Scientist: The target is a TIGR03067 domain-containing protein from Planctomycetota: MQRFTYLFAFVIIFSIFASSTSAQEKDIEKISGTWILESGELGGKKLPQEFIASVSLIISGTSYSTKVGTLTDKGNLKFYPDSKPKGMDIIGTEGPNQGKTFPAIYEFSGNILMICYDLEGKKKPDAFKSTLGSQTFLAIYKREKK

The starting design is a 73-residue minibinder: SRKEILKELIKLIKQGDPEKVREYLKSAAKKAEEEGDEDEEIFVEYLMMFFDKFSDNNNPEAFVEFVEEILEQ

The two are predicted to dock like this:
């Protein structure tokens, strides 16, 4: 009885993974490219324009590279496009965020990419909003035109 | 002014004592608050956050370059 119960639960787990792989591959293809920061907001306070001009993001497959001036922050992205809002783990591997993981939400439409995450990395935000007094960072990027 | 803060910040960072940099930035934020200059207070708060991020990554030279780019705008 006990061994039969474990086998049944194991089968149910396998059926969950199939649909997310196809959606992830589509978002990886669409989100790849160079993104220029259009606005940023932390704890309800807008990032000054001087800082915005120095920030860019390159996404290549599941890899990212963020530049802040000459400082580079690199890592990997793990996509959860079936969650609502769409989820993403930002996994720092080089630079200021090395060894840190930030549960995030994302959405994109054509040439606009929104990413929202908590700087403490505790939990994924529920909405694309940087509430006053929070540690939530909301970034809006525009795709670089070539 | 923002330019005066950035110039002093570069000078202090080059002295190699991050606690003096933090003390200066805290003082600059407090002065902006007392003067009711919310935009300058927010500017300094972001400077403190970025300085801490670069300093924790042991890369103060990259922060100086970042500040120099802002100053030249």
């Amino acid at each position: 009885m006990q061994r039969f119960t474990y086998l049944f639960a194991f089968v149910i787990i396998f059926s969950i993974f199939a649909s997310s792989t196809s959606a992830q591959e589509k978002d990886i293809e669409k989100i790849s490219g160079t993104w220029i920061l259009e606005s940023g907001e932390l704890g309800g306070k807008k990032l000054p324009q001087e800082f915005i001009a120095s920030v860019s993001l390159i996404i290549s497959g599941t890899s990212y590279s963020t530049k802040v001036g000459t400082l580079t922050d690199k890592g990997n992205l793990k996509f959860y496009p079936d969650s609502k809002p769409k989820g993403m783990d930002i996994i720092g591997t080089e630079g200021p965020n090395q060894g840190k993981t930030f549960p995030a939400i994302y959405e994109f439409s054509g040439n606009i990419l929104m990413i929202c995450y908590d700087l403490e990395g505790k939990k994924k935000p529920d909405a694309f909003k940087s509430t006053l007094g929070s540690q939530t960072f909301l970034a809006i990027y525009k795709r670089e035109k070539k | 002014s923002r330019k005066e803060i950035l110039k002093e910040l570069i000078k202090l960072i080059k002295q190699g004592d991050p606690e003096k940099v933090r003390e200066y930035l805290k003082s600059a934020a407090k002065k902006a608050e007392e003067e009711g200059d919310e935009d300058e207070e927010i500017f300094v708060e972001y400077l403190m956050m970025f300085f801490d991020k670069f300093s924790d990554n042991n890369n103060p030279e990259a922060f100086v370059e970042f500040v120099e780019e802002i100053l030249e705008q």

How does it sit on the target?

Colleague: It has no reliable placement. None of these binders has been made or tested, so structures and outcomes alike are computed. Each candidate changes the parent, the best binder so far.

Scientist: Would a candidate with E45G and F54Y be predicted to bind less well than the parent?

Colleague: Yes, less well. Both changes lie in the binder's third helix, which glycine could loosen, but neither design docks convincingly, so contacts offer no explanation.

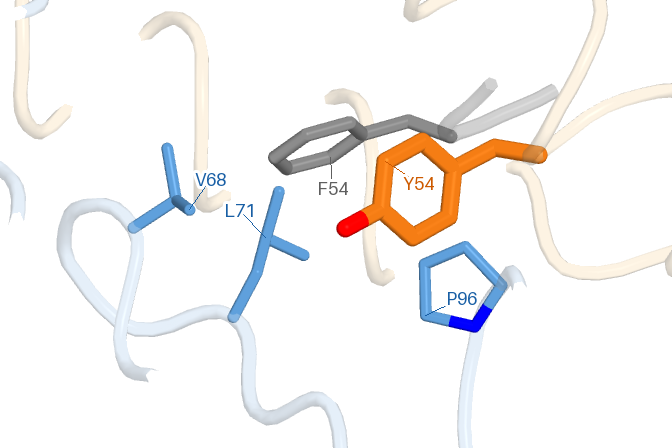
F54Y near target Val68, Leu71 and Pro96, with the old side chain gray, the new orange and target residues blue. Each close-up shows one of several predicted models, with close polar atoms joined by dashes; the discussion ignores those that don't recur across predictions.

Scientist: Do Y46W and M49F make the modelled binding less effective?

Colleague: No, more effective, and this becomes the parent. A definite pose appears. In helix 3, Trp46 lies against target Leu42, Lys46, Leu47, Pro48 and Phe51 and hydrogen-bonds to that lysine's backbone. Binder Phe49 meets target Leu42 and Leu119. Broad rings plausibly suit this greasy patch, though the credit is shared.

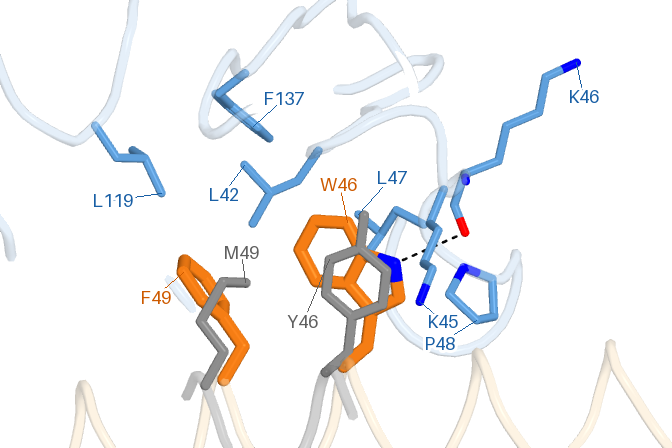
Y46W and M49F with target Leu42, Lys45, Lys46, Leu47, Pro48, Leu119 and Phe137.

Scientist: Is the predicted complex favoured or disfavoured by E69D and I70L?

Colleague: Disfavoured. In helix 4, the shorter Asp69 loses a faint touch on target Ser54 and Gly69, while Leu70 keeps isoleucine's partners, target Glu50 and Phe51. Binder Lys53 gains a hydrogen bond to target Asn97. These small shifts hardly explain the decline.

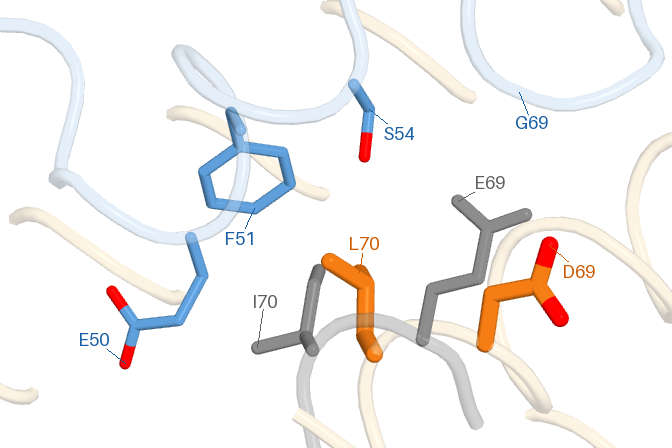
I70L and E69D with target Glu50, Phe51, Ser54 and Gly69.

Scientist: How does I42L with E69H compare with the parent in predicted affinity?

Colleague: It falls far short, with no dependable pose. Ile42, in helix 3, rests on target Lys45, whereas Glu69 only grazes the target. Leucine's different branching or histidine's ring may fit poorly.

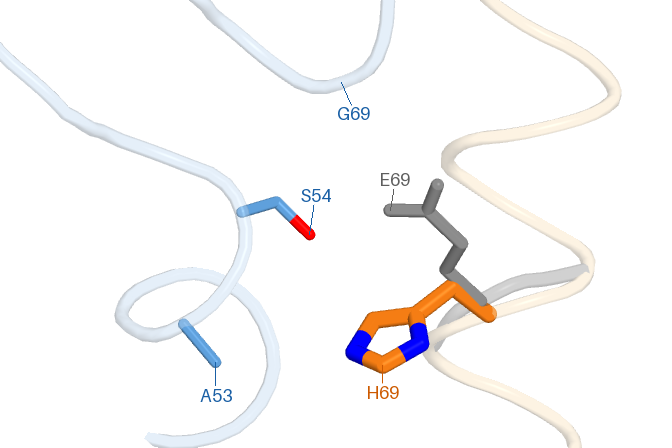
E69H laid onto the parent's pose, near target Ala53, Ser54 and Gly69.

Scientist: Categorise E65F with F66I: is it expected to enhance affinity, reduce it or be neutral?

Colleague: It reduces it, and the placement becomes uncertain. In the parent's fourth helix, Glu65 hydrogen-bonds to target Thr70, and Phe66 covers target Phe51, Ser54 and Val68. Phenylalanine cannot make that bond, and isoleucine offers less surface than a ring.

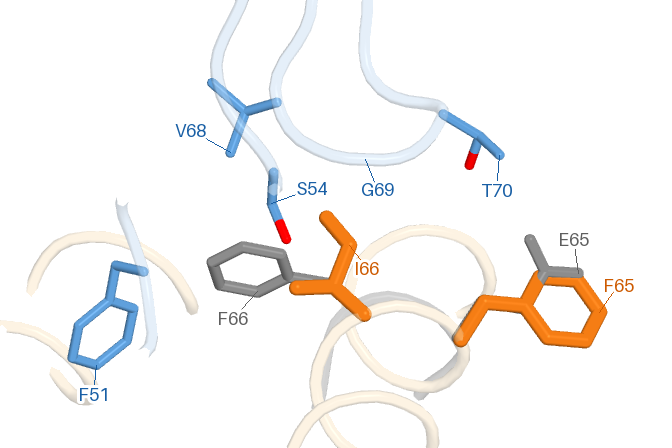
F66I and E65F laid onto the parent's pose, near target Phe51, Ser54, Val68, Gly69 and Thr70.

Scientist: Would I42V with F49N be expected to bind less well?

Colleague: Yes, far less well, without a clear pose. Valine shortens the side chain that meets target Lys45, and polar asparagine seems a poor substitute for the ring against target Leu42 and Leu119.

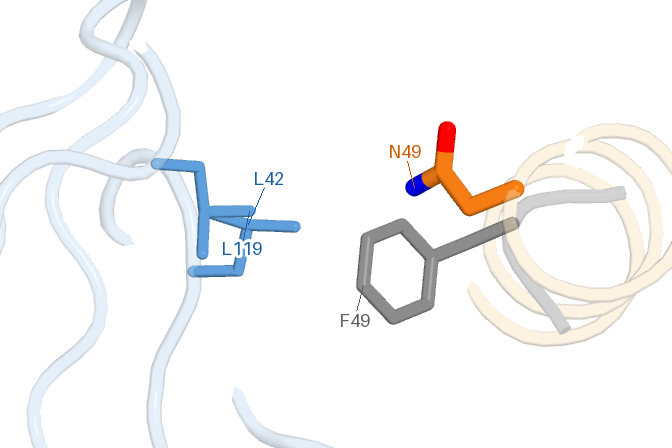
F49N near target Leu42 and Leu119.

Scientist: Do R2H and F66N make the binder less effective in the prediction?

Colleague: Yes, much less, and it no longer docks reliably. Arg2, in helix 1, forms a salt bridge with target Glu50, which the shorter, mostly neutral histidine is unlikely to keep. Asn66 also removes the ring from target Phe51 and Val68.

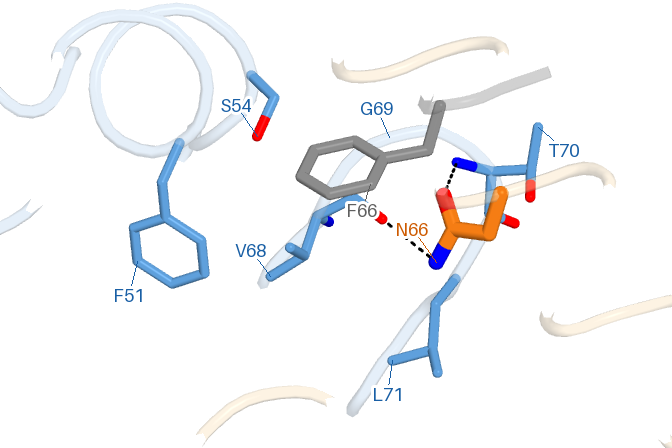
F66N near target Phe51, Ser54, Val68, Gly69, Thr70 and Leu71.

Scientist: Do K53Q and D56K favour or disfavour the modelled complex?

Colleague: They strongly favour it, giving a new parent. In helix 3, Lys53 lies close to the like charge of target Lys100, whereas neutral Gln53 just brushes target Leu71 and Pro96. Asp56 has no lasting contact, but Lys56 leans on that proline. Eased repulsion and added packing may both help, although Lys56 itself is near target Lys100.

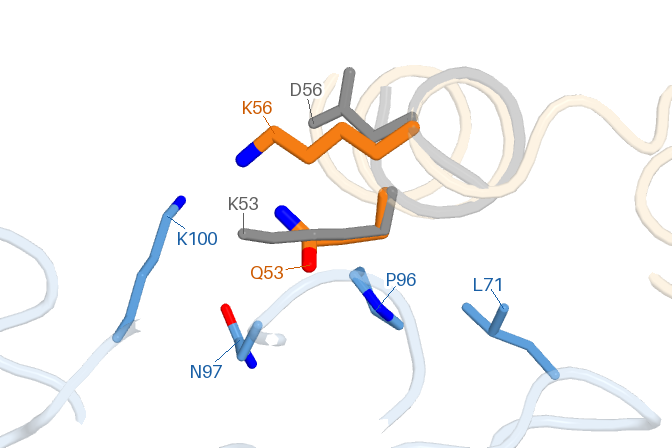
K53Q and D56K with target Leu71, Pro96, Asn97 and Lys100.

Scientist: Where does F43P with F49Y stand in predicted affinity?

Colleague: Far below the parent, with no settled pose. Binder Phe43 sits on target Pro48, Glu50 and Phe51. Proline removes that ring and probably distorts helix 3, while Tyr49 brings a hydroxyl toward nonpolar target Leu42.

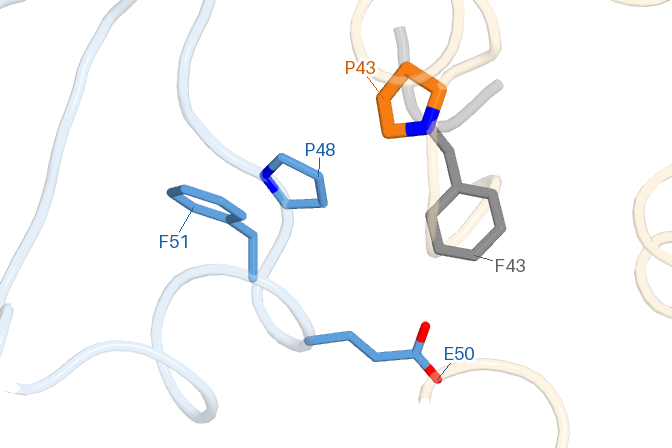
F43P near target Pro48, Glu50 and Phe51.

Scientist: How would you classify the computed effect of R2K with A62G?

Colleague: Roughly neutral, so the parent stays. Lys2 preserves the salt bridge to target Glu50, suggesting either positive side chain serves. In helix 4, Gly62 skims target Thr70, as alanine does.

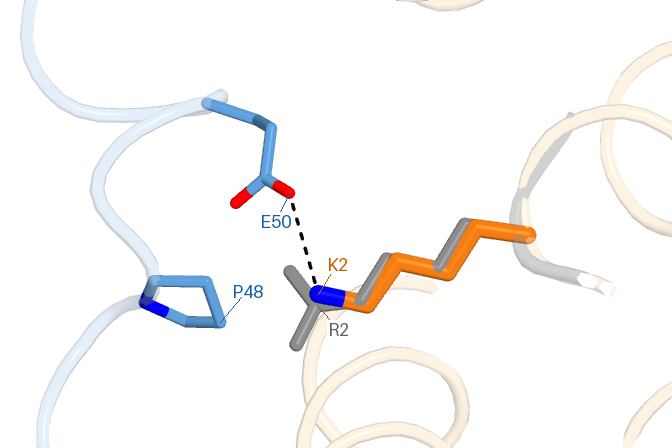
R2K with target Pro48 and Glu50.

Scientist: Would E65D with Q73E bind less well, according to the predictions?

Colleague: Yes, far less well. The binder's terminal Gln73 lies against target Glu50 and hydrogen-bonds to its backbone. Glu73 loses that bond and only brushes target Glu50 and Ala53, perhaps repelled by the acid. Asp65 also gives up what is now a light touch on target Thr70.

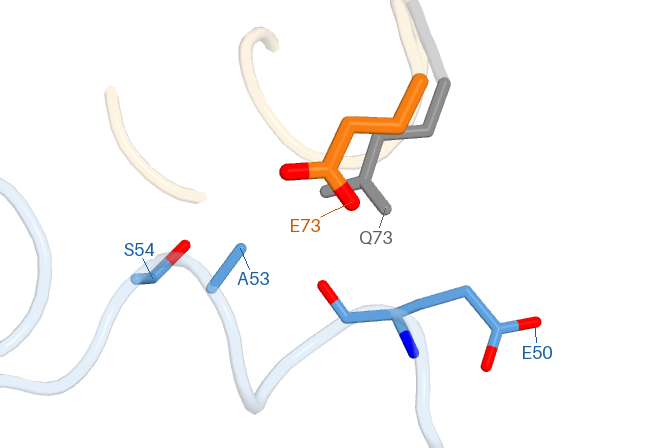
Q73E with target Glu50, Ala53 and Ser54.

Scientist: Do Q53V and E65D make the predicted binding less effective?

Colleague: Yes, much less. Val53 makes fuller contact with target Pro96 than glutamine does, but binder Lys56 loses its own contact there. Asp65 again misses target Thr70. Both replacements are poorer helix formers, which may contribute.

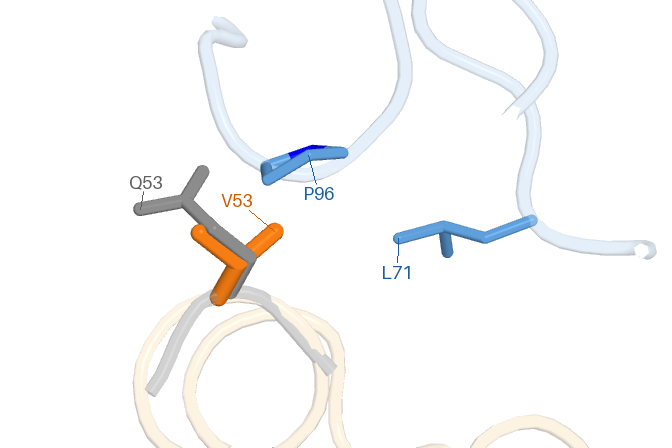
Q53V with target Leu71 and Pro96.

Scientist: Is the computed complex favoured or disfavoured by F54Y and I70F?

Colleague: Strongly disfavoured, and its pose is uncertain. Binder Phe54 nestles against target Val68 and Leu71, where a hydroxyl may be unwelcome. A ring replacing Ile70 could also crowd target Glu50 and Phe51.

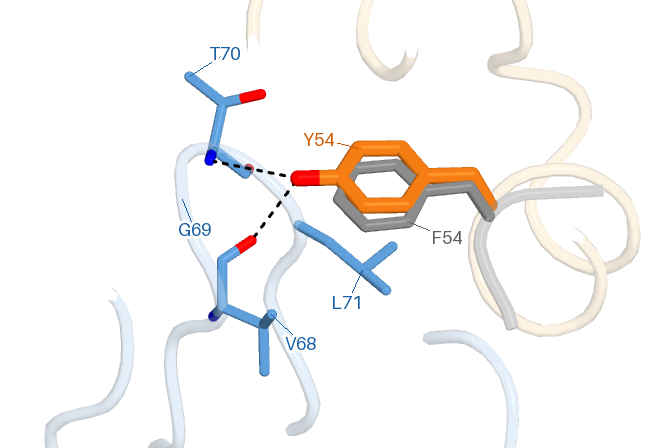
F54Y near target Val68, Gly69, Thr70 and Leu71.

Scientist: How does the expected affinity of F43L with F54Y compare?

Colleague: It falls far short, with no reliable docking. Leucine offers less surface than Phe43 to target Pro48 and Phe51. Every candidate carrying Tyr54 fares worse, which casts suspicion on the hydroxyl, but that change never appears alone.

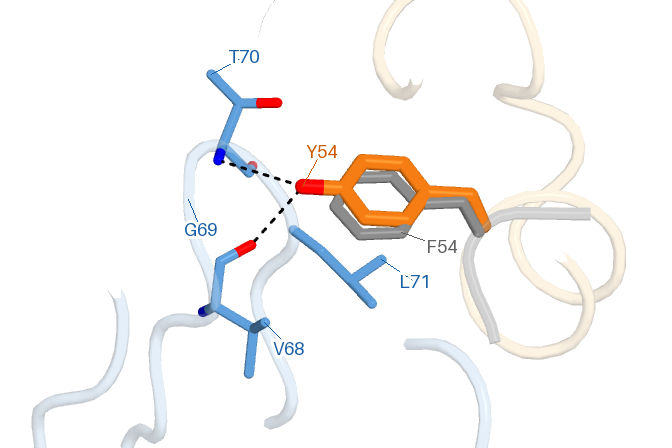
F54Y beside target Val68, Gly69, Thr70 and Leu71.

Scientist: Which category does the prediction give D52E with N57V?

Colleague: Affinity-enhancing, and it becomes the parent. In helix 3, Asn57 meets only target Leu71, whereas Val57 also reaches target Gly95 and Pro96. A nonpolar side chain plausibly suits those loops. Neither acid at binder position 52 makes steady contact, though glutamate might help by stabilising the helix.

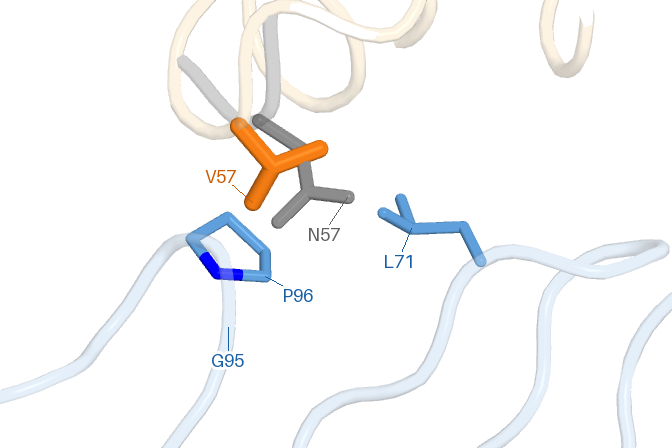
N57V with target Leu71, Gly95 and Pro96.

Scientist: Would F43Y with F49V be predicted to bind less well?

Colleague: Yes, less well. Tyr43 keeps target Pro48 and Phe51 but loses Glu50, as does binder Ile70. Val49 scarcely reaches target Leu42 and misses Leu119, so it seems too small to replace the ring.

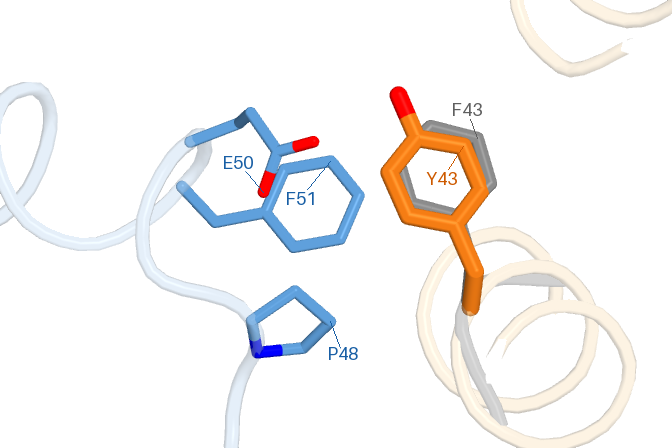
F43Y with target Pro48, Glu50 and Phe51.

Scientist: Do R2Q and F49M make the modelled binder less effective?

Colleague: Yes, far less, and the pose becomes unreliable. Neutral glutamine cannot form the salt bridge with target Glu50, and flexible methionine may cover target Leu42 and Leu119 less well than phenylalanine.

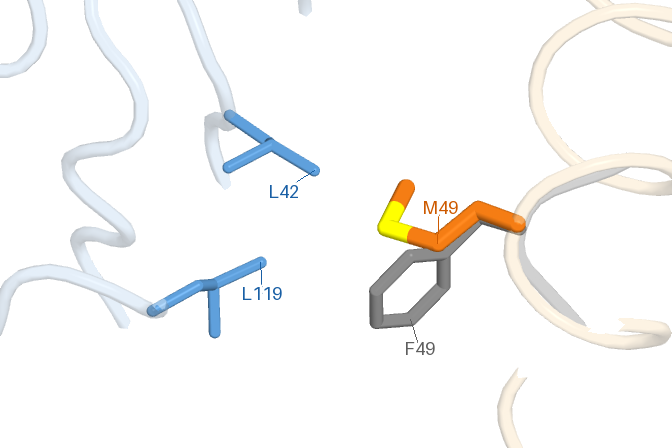
F49M near target Leu42 and Leu119.

Scientist: Which design is best overall?

Colleague: The one carrying Y46W, M49F, D52E, K53Q, D56K and N57V. It has a confidently modelled interface and is predicted to bind far better than the start: SRKEILKELIKLIKQGDPEKVREYLKSAAKKAEEEGDEDEEIFVEWLMFFFEQFSKVNNPEAFVEFVEEILEQ

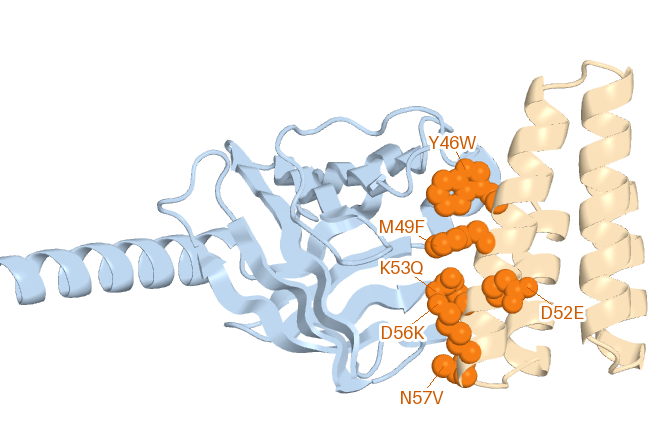
The final complex, target pale blue and binder pale orange, with side chains that differ from the start as orange spheres.

Scientist: What does this target want from a binder?

Colleague: The predictions favour a broad nonpolar face on helices 3 and 4. Binder Trp46 covers the target's Leu42 to Phe51 stretch and hydrogen-bonds to the backbone of its Lys45 and Lys46. Phenylalanines suit binder positions 43, 49, 54 and 66, with Leu47, Phe50 and Ile70 adding packing around target Phe51. At one end, binder Ile42 and Glu45 meet target Lys45. At the other, binder Lys56 and Val57 rest on target Pro96, with neutral glutamine at binder position 53.

Near target Glu50, they favour arginine or lysine at binder position 2 and an uncharged hydrogen-bond partner at 73. They disfavour shrinking the interface phenylalanines or making them polar, proline in helix 3, an acid at 73 and aspartate at 65. Because the changes come in pairs, each individual preference remains an inference.